# Side-chain edits to a minibinder for CTP pyrophosphohydrolase

The binder covers a surface of CTP pyrophosphohydrolase made mostly of strands and loops, where hydrophobic side chains lie among charged and polar ones. All structures and outcomes described here are a structural model's predictions, unverified by experiment.

Target sequence: MLLYMSESQGATPAPLHSVSVAGVVVREDGRLLAIRRADNGTWELPGGVLELDETPEAGVVREVLEETGIYVEVDELTGVYKNTTRGIVALVFRCKPSGGTERTSSESTAVDWLTPEEVSERMAEVYAIRLLDALDGNGPHVRSHDGKRLITAG

Starting 93-residue binder: MLEKIREWYEFWRPLALAGKLTKEEYGRLADEAERLGVEFFQEYEVLYNKRVERLWRFVDYLSANPSPERGLKVAETLYALAKKYAKEYEERQ

Computed backbone of the complex, before any changes:
């Protein structure tokens, strides 16, 4: 039966993709949790590398807590965003705060709650859209970008 | 890939250290670091991790805010990662 050895002989490795997770944490007043990076003053949503031995939702809770001091409850996946240049797939979840106190990490100078308007003004489009996507009720969204601009599906 | 990254590093590092690069040249340094990094991480089976994430942040910062210090940081970081992961890859063989 086995063509099993022939198959393994002919198999090529799958391309490596990186996976990240992030949380769009929506406060009762509609403001969105963001961090300001120490190195260049840009605003970003909390998130980071998904570890092999955790679920995506657990990764979101961990990253948000580590970067902002805020405990969250994960609601649902609101978008998938691929950086086609770097091969990074970001899984983004809407969350609500459930405790904690805002604190910075070694990589940030601020943790703050921004209005959707402030998000649009302060963040690059490829990142701002992830927060706005979590609010529109039409998700989950699937979008691609090259690190600078969104790529339309064509 | 390690040799290609070493040659790239040896080209850019002295120029960045001397402060002789234009904004456009720092942009090229950043773009090449990204391309070479992606190719290397695929070839050497480097899984996404905090070190790779940090490299990408340095690349983005250089692209947005060129300077000799930031150019040097990108060049040194990519080459150091390439040496580390090439060694680890060989040890797994």
């Amino acid at each position: 039966m086995l063509l099993y050895m022939s198959e393994s002989q002919g198999a090529t490795p799958a391309p490596l993709h990186s996976v990240s997770v992030a949380g769009v944490v929506v406060r009762e007043d509609g403001r969105l949790l963001a961090i300001r990076r120490a190195d260049n003053g840009t605003w970003e949503l909390p998130g980071g590398v998904l570890e092999l031995d955790e679920t995506p939702e657990a990764g979101v809770v961990r990253e948000v807590l580590e970067e902002t001091g805020i405990y969250v409850e994960v609601d649902e996946l609101t978008g998938v965003y691929k950086n086609t240049t770097r091969g990074i797939v970001a899984l983004v979840f809407r969350c609500k705060p459930s405790g904690g106190t805002e604190r910075t990490s070694s990589e940030s100078t601020a943790v703050d709650w921004l209005t959707p308007e402030e998000v649009s003004e302060r963040m690059a489009e490829v990142y701002a859209i992830r927060l706005l996507d979590a609010l529109d009720g039409n998700g989950p969204h699937v979008r691609s970008h090259d690190g600078k601009r969104l790529i339309t599906a064509g | 890939m390690l040799e290609k990254i070493r040659e790239w590093y040896e080209f850019w590092r002295p120029l960045a250290l001397a402060g002789k690069l234009t904004k456009e040249e720092y942009g090229r340094l950043a773009d090449e670091a990204e391309r070479l990094g992606v190719e290397f991480f695929q070839e050497y089976e480097v899984l996404y991790n905090k070190r790779v994430e940090r490299l990408w942040r340095f690349v983005d910062y250089l692209s947005a805010n060129p300077s000799p210090e930031r150019g040097l940081k990108v060049a040194e970081t990519l080459y150091a990662l390439a040496k580390k992961y090439a060694k680890e890859y060989e040890e797994r063989q």

Each candidate is built on the current lead, the best design so far, and compared with it. Residues belong to the binder unless marked as the target's.

## p.Gly27Glu and p.Tyr61Phe

Gly27 in helix 2 has no stable target contact, while Tyr61 in helix 3 rests against target Asn40. True or false: this candidate is predicted to bind less tightly than the starting design.

Result: False; predicted binding is roughly equal, and the start remains the lead. Glu27 makes no lasting contact and Phe61 still meets target Asn40, suggesting that the tyrosine hydroxyl is dispensable.

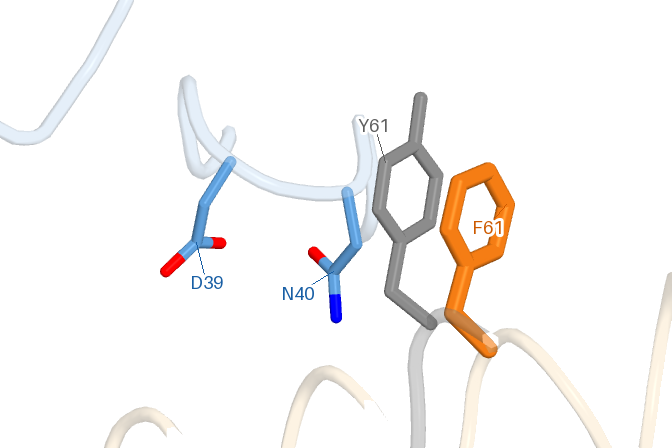
Edit p.Tyr61Phe beside target Asp39 and Asn40, with the old side chain gray, the new one orange and target residues blue. The close-ups each come from a single predicted structure, whose polar contacts are dashed; only those that persist from model to model count as bonds in the text.

## p.Trp56Gln

Trp56 in helix 3 lies against target Arg86. Is glutamine here a predicted gain, loss, or wash?

Result: A large loss, with no reliable bound arrangement. The broad indole ring probably gives the arginine a packing surface that glutamine cannot supply.

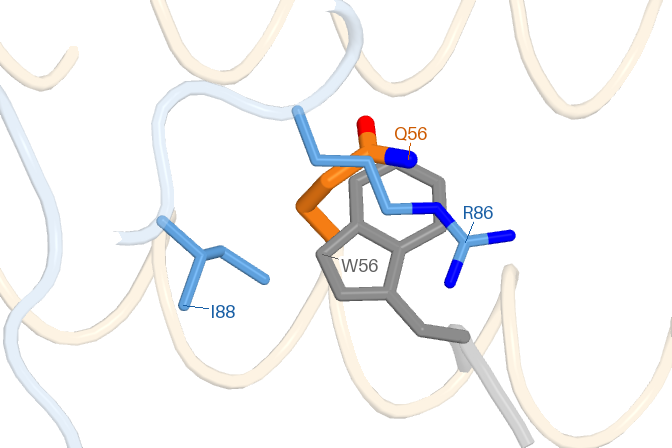
Edit p.Trp56Gln, laid onto the lead's pose, near target Arg86 and Ile88.

## p.Glu53Asp

Glu53 in helix 3 grazes target Gly48 and Val49. Does shortening it to aspartate compromise predicted binding?

Result: No, it about matches the current lead, which stays. Asp53 keeps the charge but has no persistent contact, so those light touches seem to matter little.

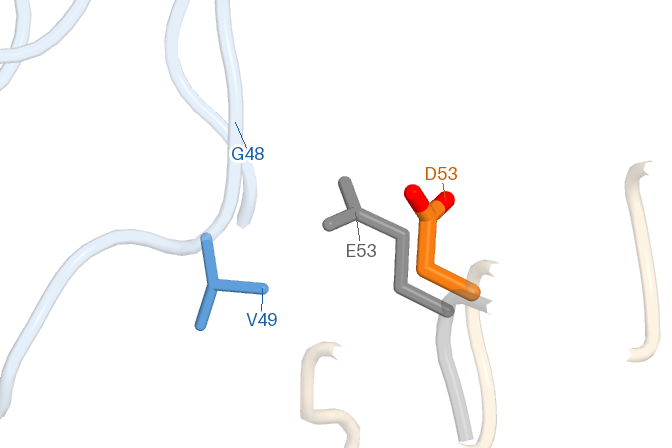
Edit p.Glu53Asp with target Gly48 and Val49.

## p.Glu45Phe and p.Trp56Asp

Glu45, in the loop between helices 2 and 3, brushes target Leu16, and Trp56 sits against target Arg86. Does this pair cost anything in modelled binding?

Result: Yes, a great deal, and the model cannot place the binder with confidence. Aspartate could in principle pair with arginine, but removing the ring is the likely problem, as with glutamine. The effect of Phe45 cannot be separated out.

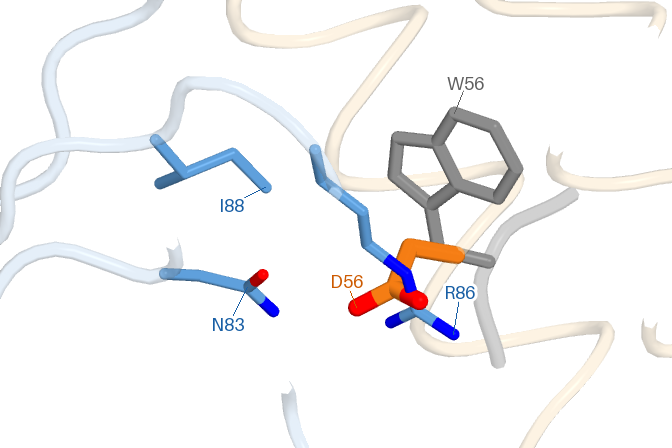
Edit p.Trp56Asp, laid onto the lead's pose, near target Asn83, Arg86 and Ile88.

## p.Gln42Leu and p.Glu45Trp

Gln42 in helix 2 contacts target Leu16 and hydrogen-bonds to its backbone, while loop residue Glu45 only skims it. In what direction, if any, do these edits move predicted binding?

Result: It stays about level, and neither edit is kept. Leu42 and Trp45 both lie against target Pro13 and Leu16. The added hydrophobic contact may offset the lost hydrogen bond.

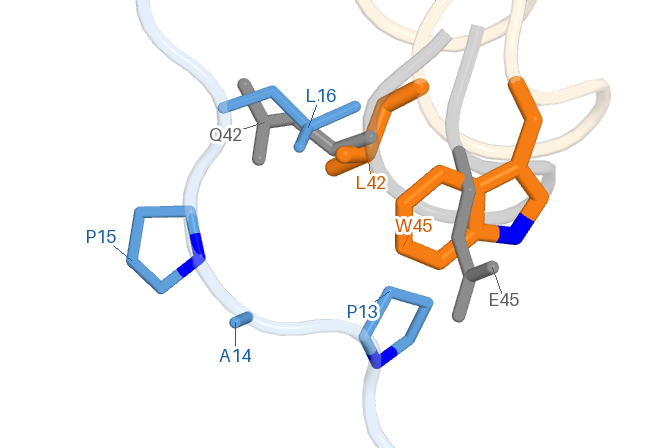
Edits p.Gln42Leu and p.Glu45Trp beside target Pro13 through Leu16.

## p.Val38Glu and p.Trp56Glu

Val38 in helix 2 lightly touches target Thr85 and Arg86, the arginine that Trp56 covers. True or false: the double glutamate candidate is expected to bind less tightly than the current lead.

Result: True, far less tightly in the model, which finds no dependable pose. Extra negative charge apparently cannot replace the tryptophan's packing, although Glu38 may do its own harm.

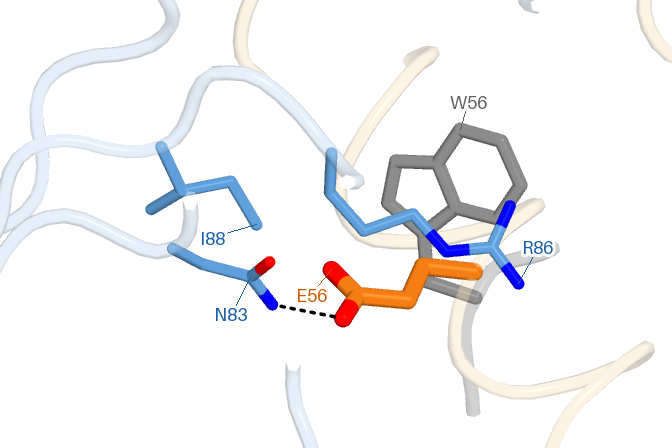
Edit p.Trp56Glu with target Asn83, Arg86 and Ile88.

## p.Asn49Tyr and p.Asp60Ala

Loop residue Asn49 just reaches target Val49, and Asp60 in helix 3 forms a salt bridge with target Arg86. A quick check on predicted binding: gain, loss, or wash?

Result: A large loss, leaving the binder's placement uncertain. Alanine cannot form the salt bridge, a plausible cause, but a bulky tyrosine could also disturb the loop.

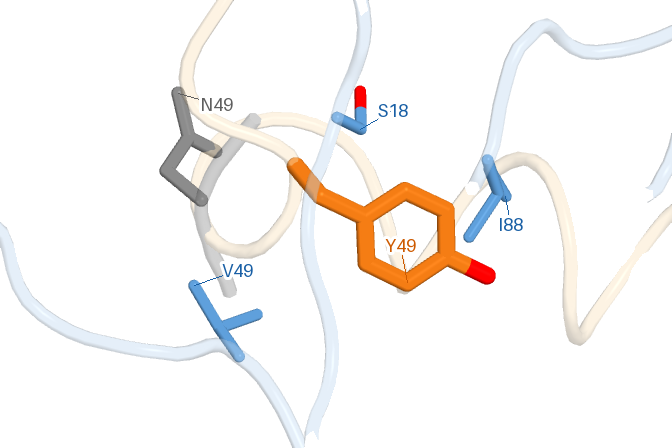
Edit p.Asn49Tyr, laid onto the lead's pose, near target Ser18, Val49 and Ile88.

## p.Lys4Arg and p.Phe58Tyr

Neither Lys4 in helix 1 nor Phe58 in helix 3 consistently touches the target. Do these edits compromise predicted binding relative to the current lead?

Result: No, they improve it, and both are carried forward. Arg4 still makes no stable contact, while Tyr58 grazes target Asp39. Its hydroxyl may suit that polar loop, but so light a contact explains little, and neither edit can take sole credit.

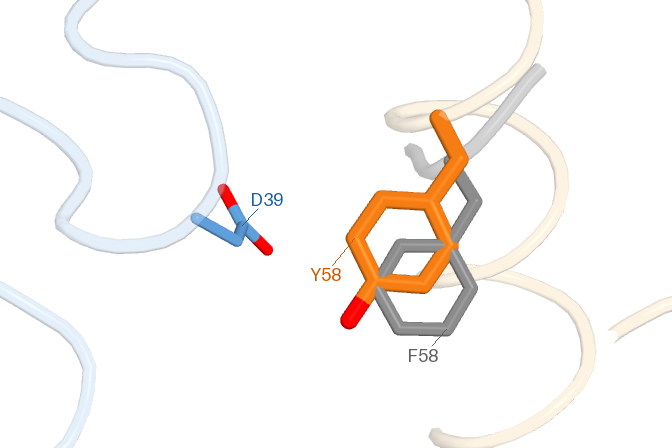
Edit p.Phe58Tyr beside target Asp39.

## p.Tyr48His and p.Glu53Met

Loop residue Tyr48 nestles against target Ser18, Val19, Val49 and Ile88, while Glu53 skims target Gly48 and Val49. Do these edits cost anything in computed binding?

Result: Yes, computed binding weakens, and the pose shifts. His48 hydrogen-bonds to the backbones of target Leu16, Ser18 and Gly87, contacting these and target His17, while Met53 brushes target Ile88. Elsewhere, Val38 meets target Thr85, Glu45 meets target Pro13, and Gln42 hydrogen-bonds to the backbone of target Ala14. These additions may fail to repay the lost hydrophobic packing, though either edit could be responsible.

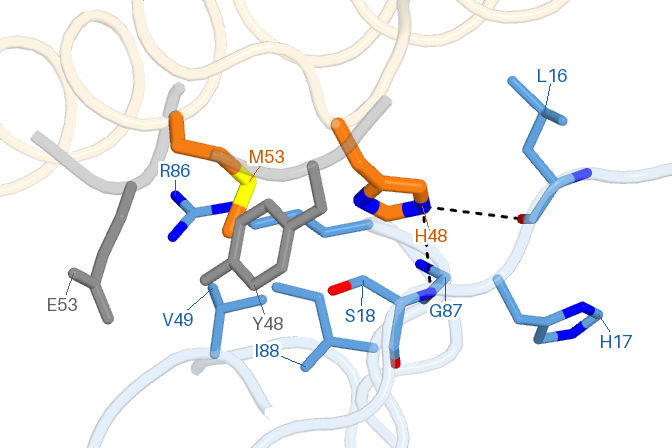
Edits p.Tyr48His and p.Glu53Met with target Leu16, Ser18, Val49, Gly87 and Ile88.

## p.Glu53Ser and p.Arg57Phe

Glu53 has only glancing contact with target Gly48 and Val49. Arg57, also in helix 3, lies against target Asp39 and the like-charged target Arg37, and forms a salt bridge with target Glu44. Which way, if at all, does predicted binding move?

Result: Sharply downward. Ser53 has no lasting contact, Phe57 meets target Arg37, Asp39 and Asn40, and the Tyr48 backbone gains a hydrogen bond to target Ser18. Losing the polar link to target Glu44 may outweigh any relief of repulsion, but Ser53 may contribute too.

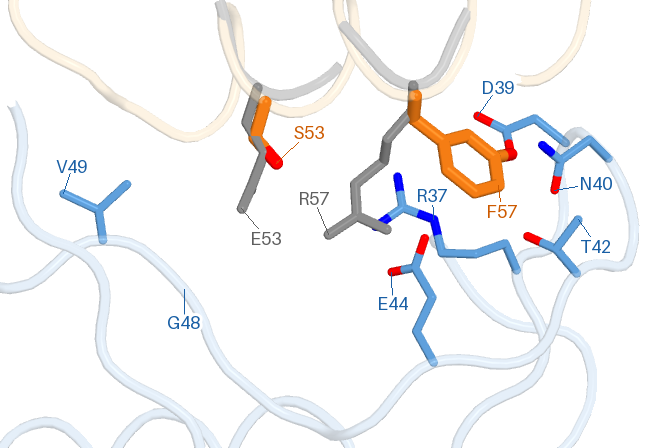
Edits p.Arg57Phe and p.Glu53Ser with target Arg37, Asp39, Asn40, Glu44 and Val49.

## p.Glu34Leu and p.Leu47Pro

Glu34 in helix 2 contacts target Thr85 and forms a salt bridge with target Arg86. Loop residue Leu47 has no regular target partner. True or false: this candidate is predicted to bind less tightly than the current lead.

Result: True, by a wide margin, and no convincing complex emerges. Leucine cannot keep the salt bridge and proline restricts the backbone, so this candidate alone cannot assign the blame.

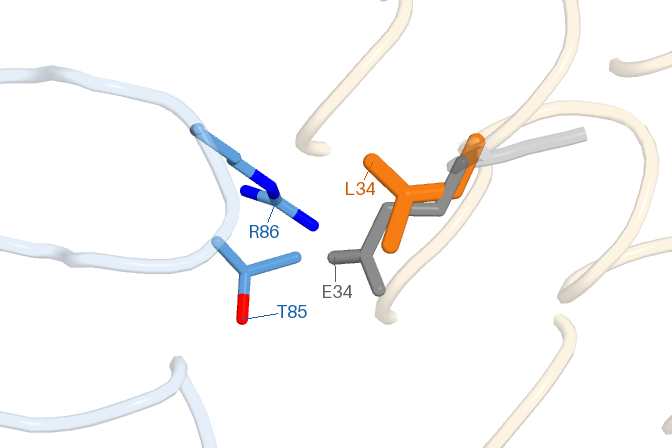
Edit p.Glu34Leu beside target Thr85 and Arg86.

## p.Leu47Pro

Here only Leu47 changes, a residue without stable target contact. Is proline alone a predicted gain, loss, or wash?

Result: A wash, and the edit is not kept. Pro47 makes no stable contact either. Since the loop tolerates it, p.Glu34Leu probably explains the previous loss.

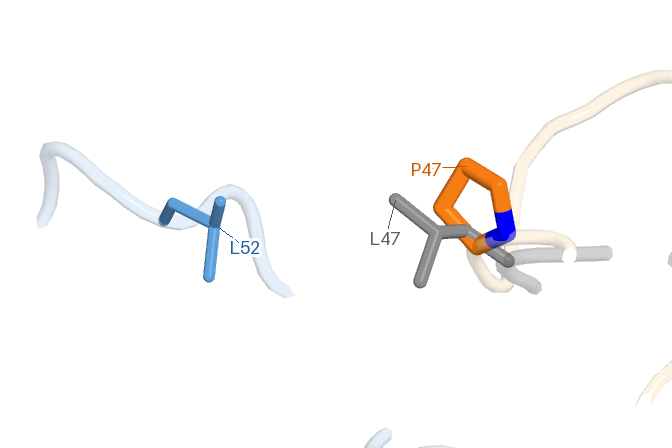
Edit p.Leu47Pro with target Leu52.

## p.Lys50Ser

Lys50 in helix 3 makes faint contact with target Val49, Glu63 and Glu107. Does serine compromise modelled binding?

Result: Yes, it does. Ser50 retains only the brush with target Val49. The long, positive lysine probably draws some attraction from the target's glutamates even without close packing.

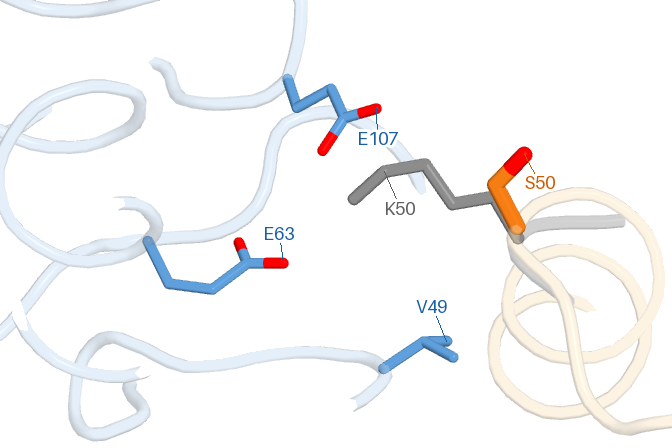
Edit p.Lys50Ser with target Val49, Glu63 and Glu107.

## p.Tyr48Leu

Tyr48 reaches from the loop to target Ser18, Val19, Val49 and Ile88. Does exchanging its ring for leucine cost anything in predicted binding?

Result: No, the predicted gain is large, and this candidate becomes the current lead. Leu48 sits against target Ser18, Val49 and Ile88, and its backbone hydrogen-bonds to that serine. Neighbouring Leu47 now rests on target Leu16. A compact aliphatic side chain probably fits this largely hydrophobic strand surface better, letting the loop settle.

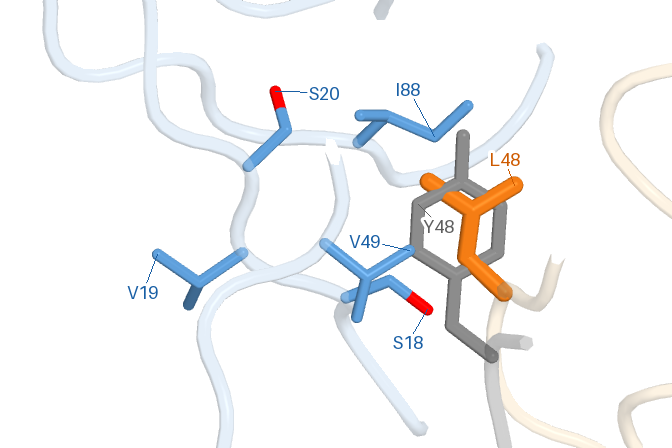
Edit p.Tyr48Leu with target Ser18, Val19, Ser20, Val49 and Ile88.

## p.Val46Glu

Loop residue Val46 only grazes target Leu16. In what direction, if any, does glutamate move expected binding?

Result: Steeply downward, with no trustworthy pose. The slight original contact does not explain this. Valine may help shape the loop, or a charge may be poorly accommodated there.

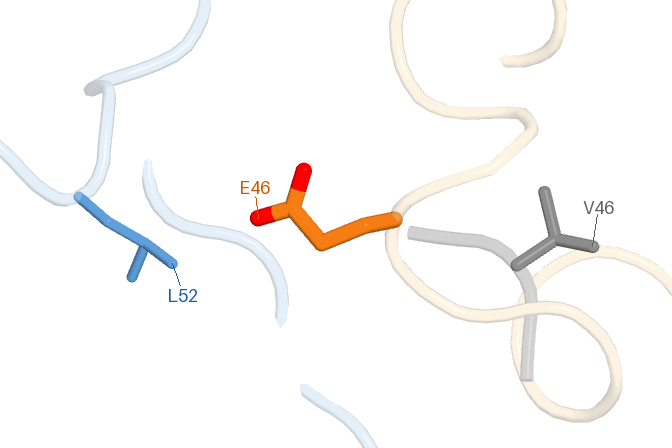
Edit p.Val46Glu, laid onto the lead's pose, with target Leu52.

## p.Glu45Asp

Glu45, next door in the loop, also skims target Leu16. True or false: the aspartate candidate is predicted to bind less tightly than the current lead.

Result: False; predicted binding is roughly equal, and the lead stays. Asp45 keeps the light contact. The lead's salt bridge between Arg54 and target Glu107 disappears, suggesting that this pairing is not essential.

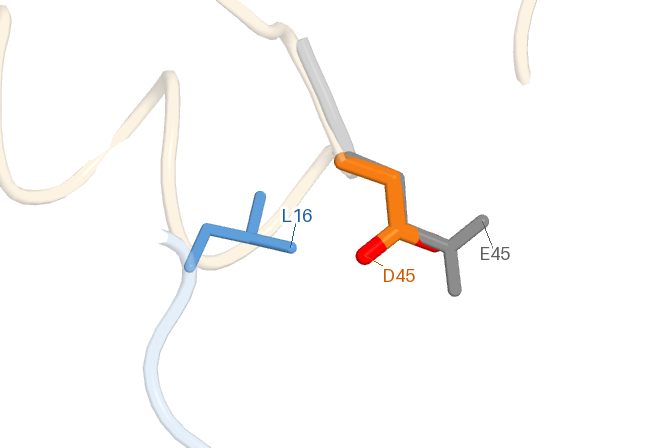
Edit p.Glu45Asp beside target Leu16.

## p.Arg57Tyr

In the current lead, Arg57 lies against target Arg37, Asp39 and Asn40. It forms salt bridges with target Asp39 and Glu44, and its backbone hydrogen-bonds to target Asn40. A quick check on tyrosine: predicted gain, loss, or wash?

Result: A wash, so arginine stays. Tyr57 preserves the packing and backbone bond, and contacts and hydrogen-bonds to target Glu44. That bond and reduced repulsion from target Arg37 may balance the lost salt bridges. The earlier Phe57 lacks this hydroxyl, though its accompanying edit and different lead blur the comparison.

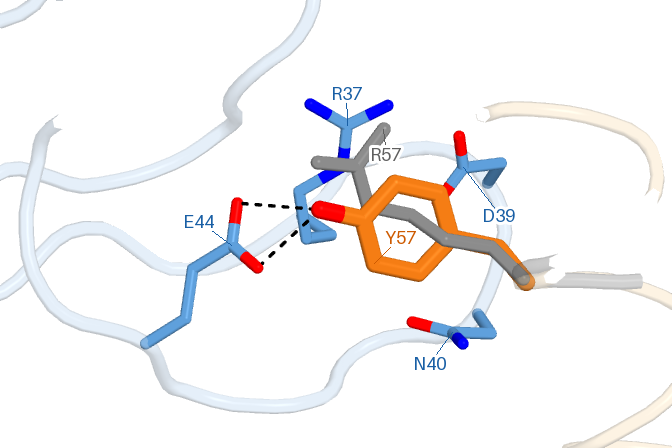
Edit p.Arg57Tyr with target Arg37, Asp39, Asn40 and Glu44.

## p.Val59Asn and p.Tyr61Trp

In helix 3, Val59 lightly touches target Arg86, and Tyr61 rests on target Asn40. Does this pair cost anything in modelled binding?

Result: Yes, the modelled loss is large. Asn59 keeps its light touch, but Trp61 leaves target Asn40 and merely brushes target Asp39. Glu34 gains packing against target Arg86, while Arg54 loses its salt bridge to target Glu107. Tryptophan may be too bulky, or asparagine may destabilize the helix; the edits are not tested separately.

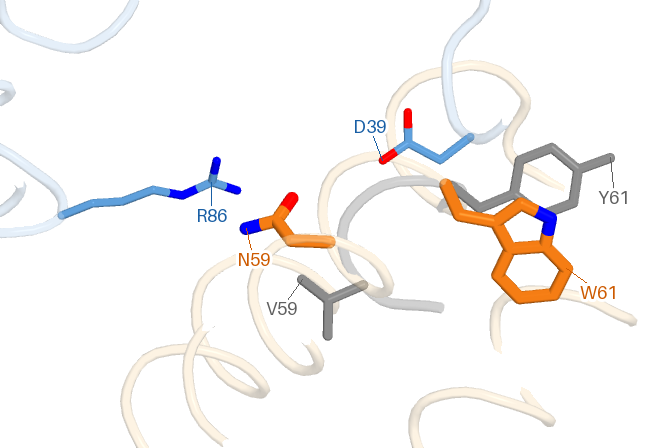
Edits p.Tyr61Trp and p.Val59Asn, with the old binder laid onto the new pose, near target Asp39 and Arg86.

## The design with p.Lys4Arg, p.Tyr48Leu and p.Phe58Tyr

The best design overall carries these three edits. It is predicted to bind far better than the start, with a confidently modelled interface.

Final sequence: MLERIREWYEFWRPLALAGKLTKEEYGRLADEAERLGVEFFQEYEVLLNKRVERLWRYVDYLSANPSPERGLKVAETLYALAKKYAKEYEERQ

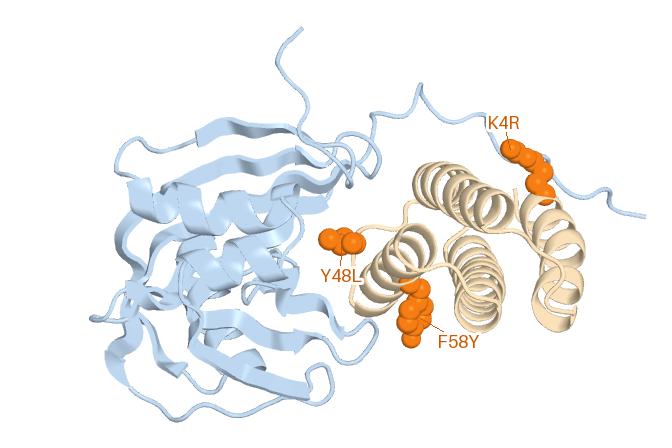
The final complex, with the target pale blue, the binder pale orange and side chains that differ from the start as orange spheres.

## What this target wants from a binder

Around target Arg86, the predictions favor a broad aromatic surface at Trp56 together with acidic partners at Glu34 and Asp60, although Asp60 is tested only in a pair. Against target Ser18, Val49 and Ile88, they favor compact, hydrophobic Leu48 over tyrosine, with Gln42 and Leu47 covering target Leu16 nearby.

On the polar side, they favor positive Lys50 near target Glu107, and arginine or tyrosine at position 57 to bond with target Glu44. Tyrosine or phenylalanine at 61 suits target Asn40, and Tyr58 may help beside target Asp39.

The predictions argue against polar or acidic replacements for Trp56, glutamate at 46 and serine at 50. Paired edits also caution against removing the acids at 34 and 60, or combining Asn59 with Trp61. Conservative edits at 45 and 53 appear tolerated.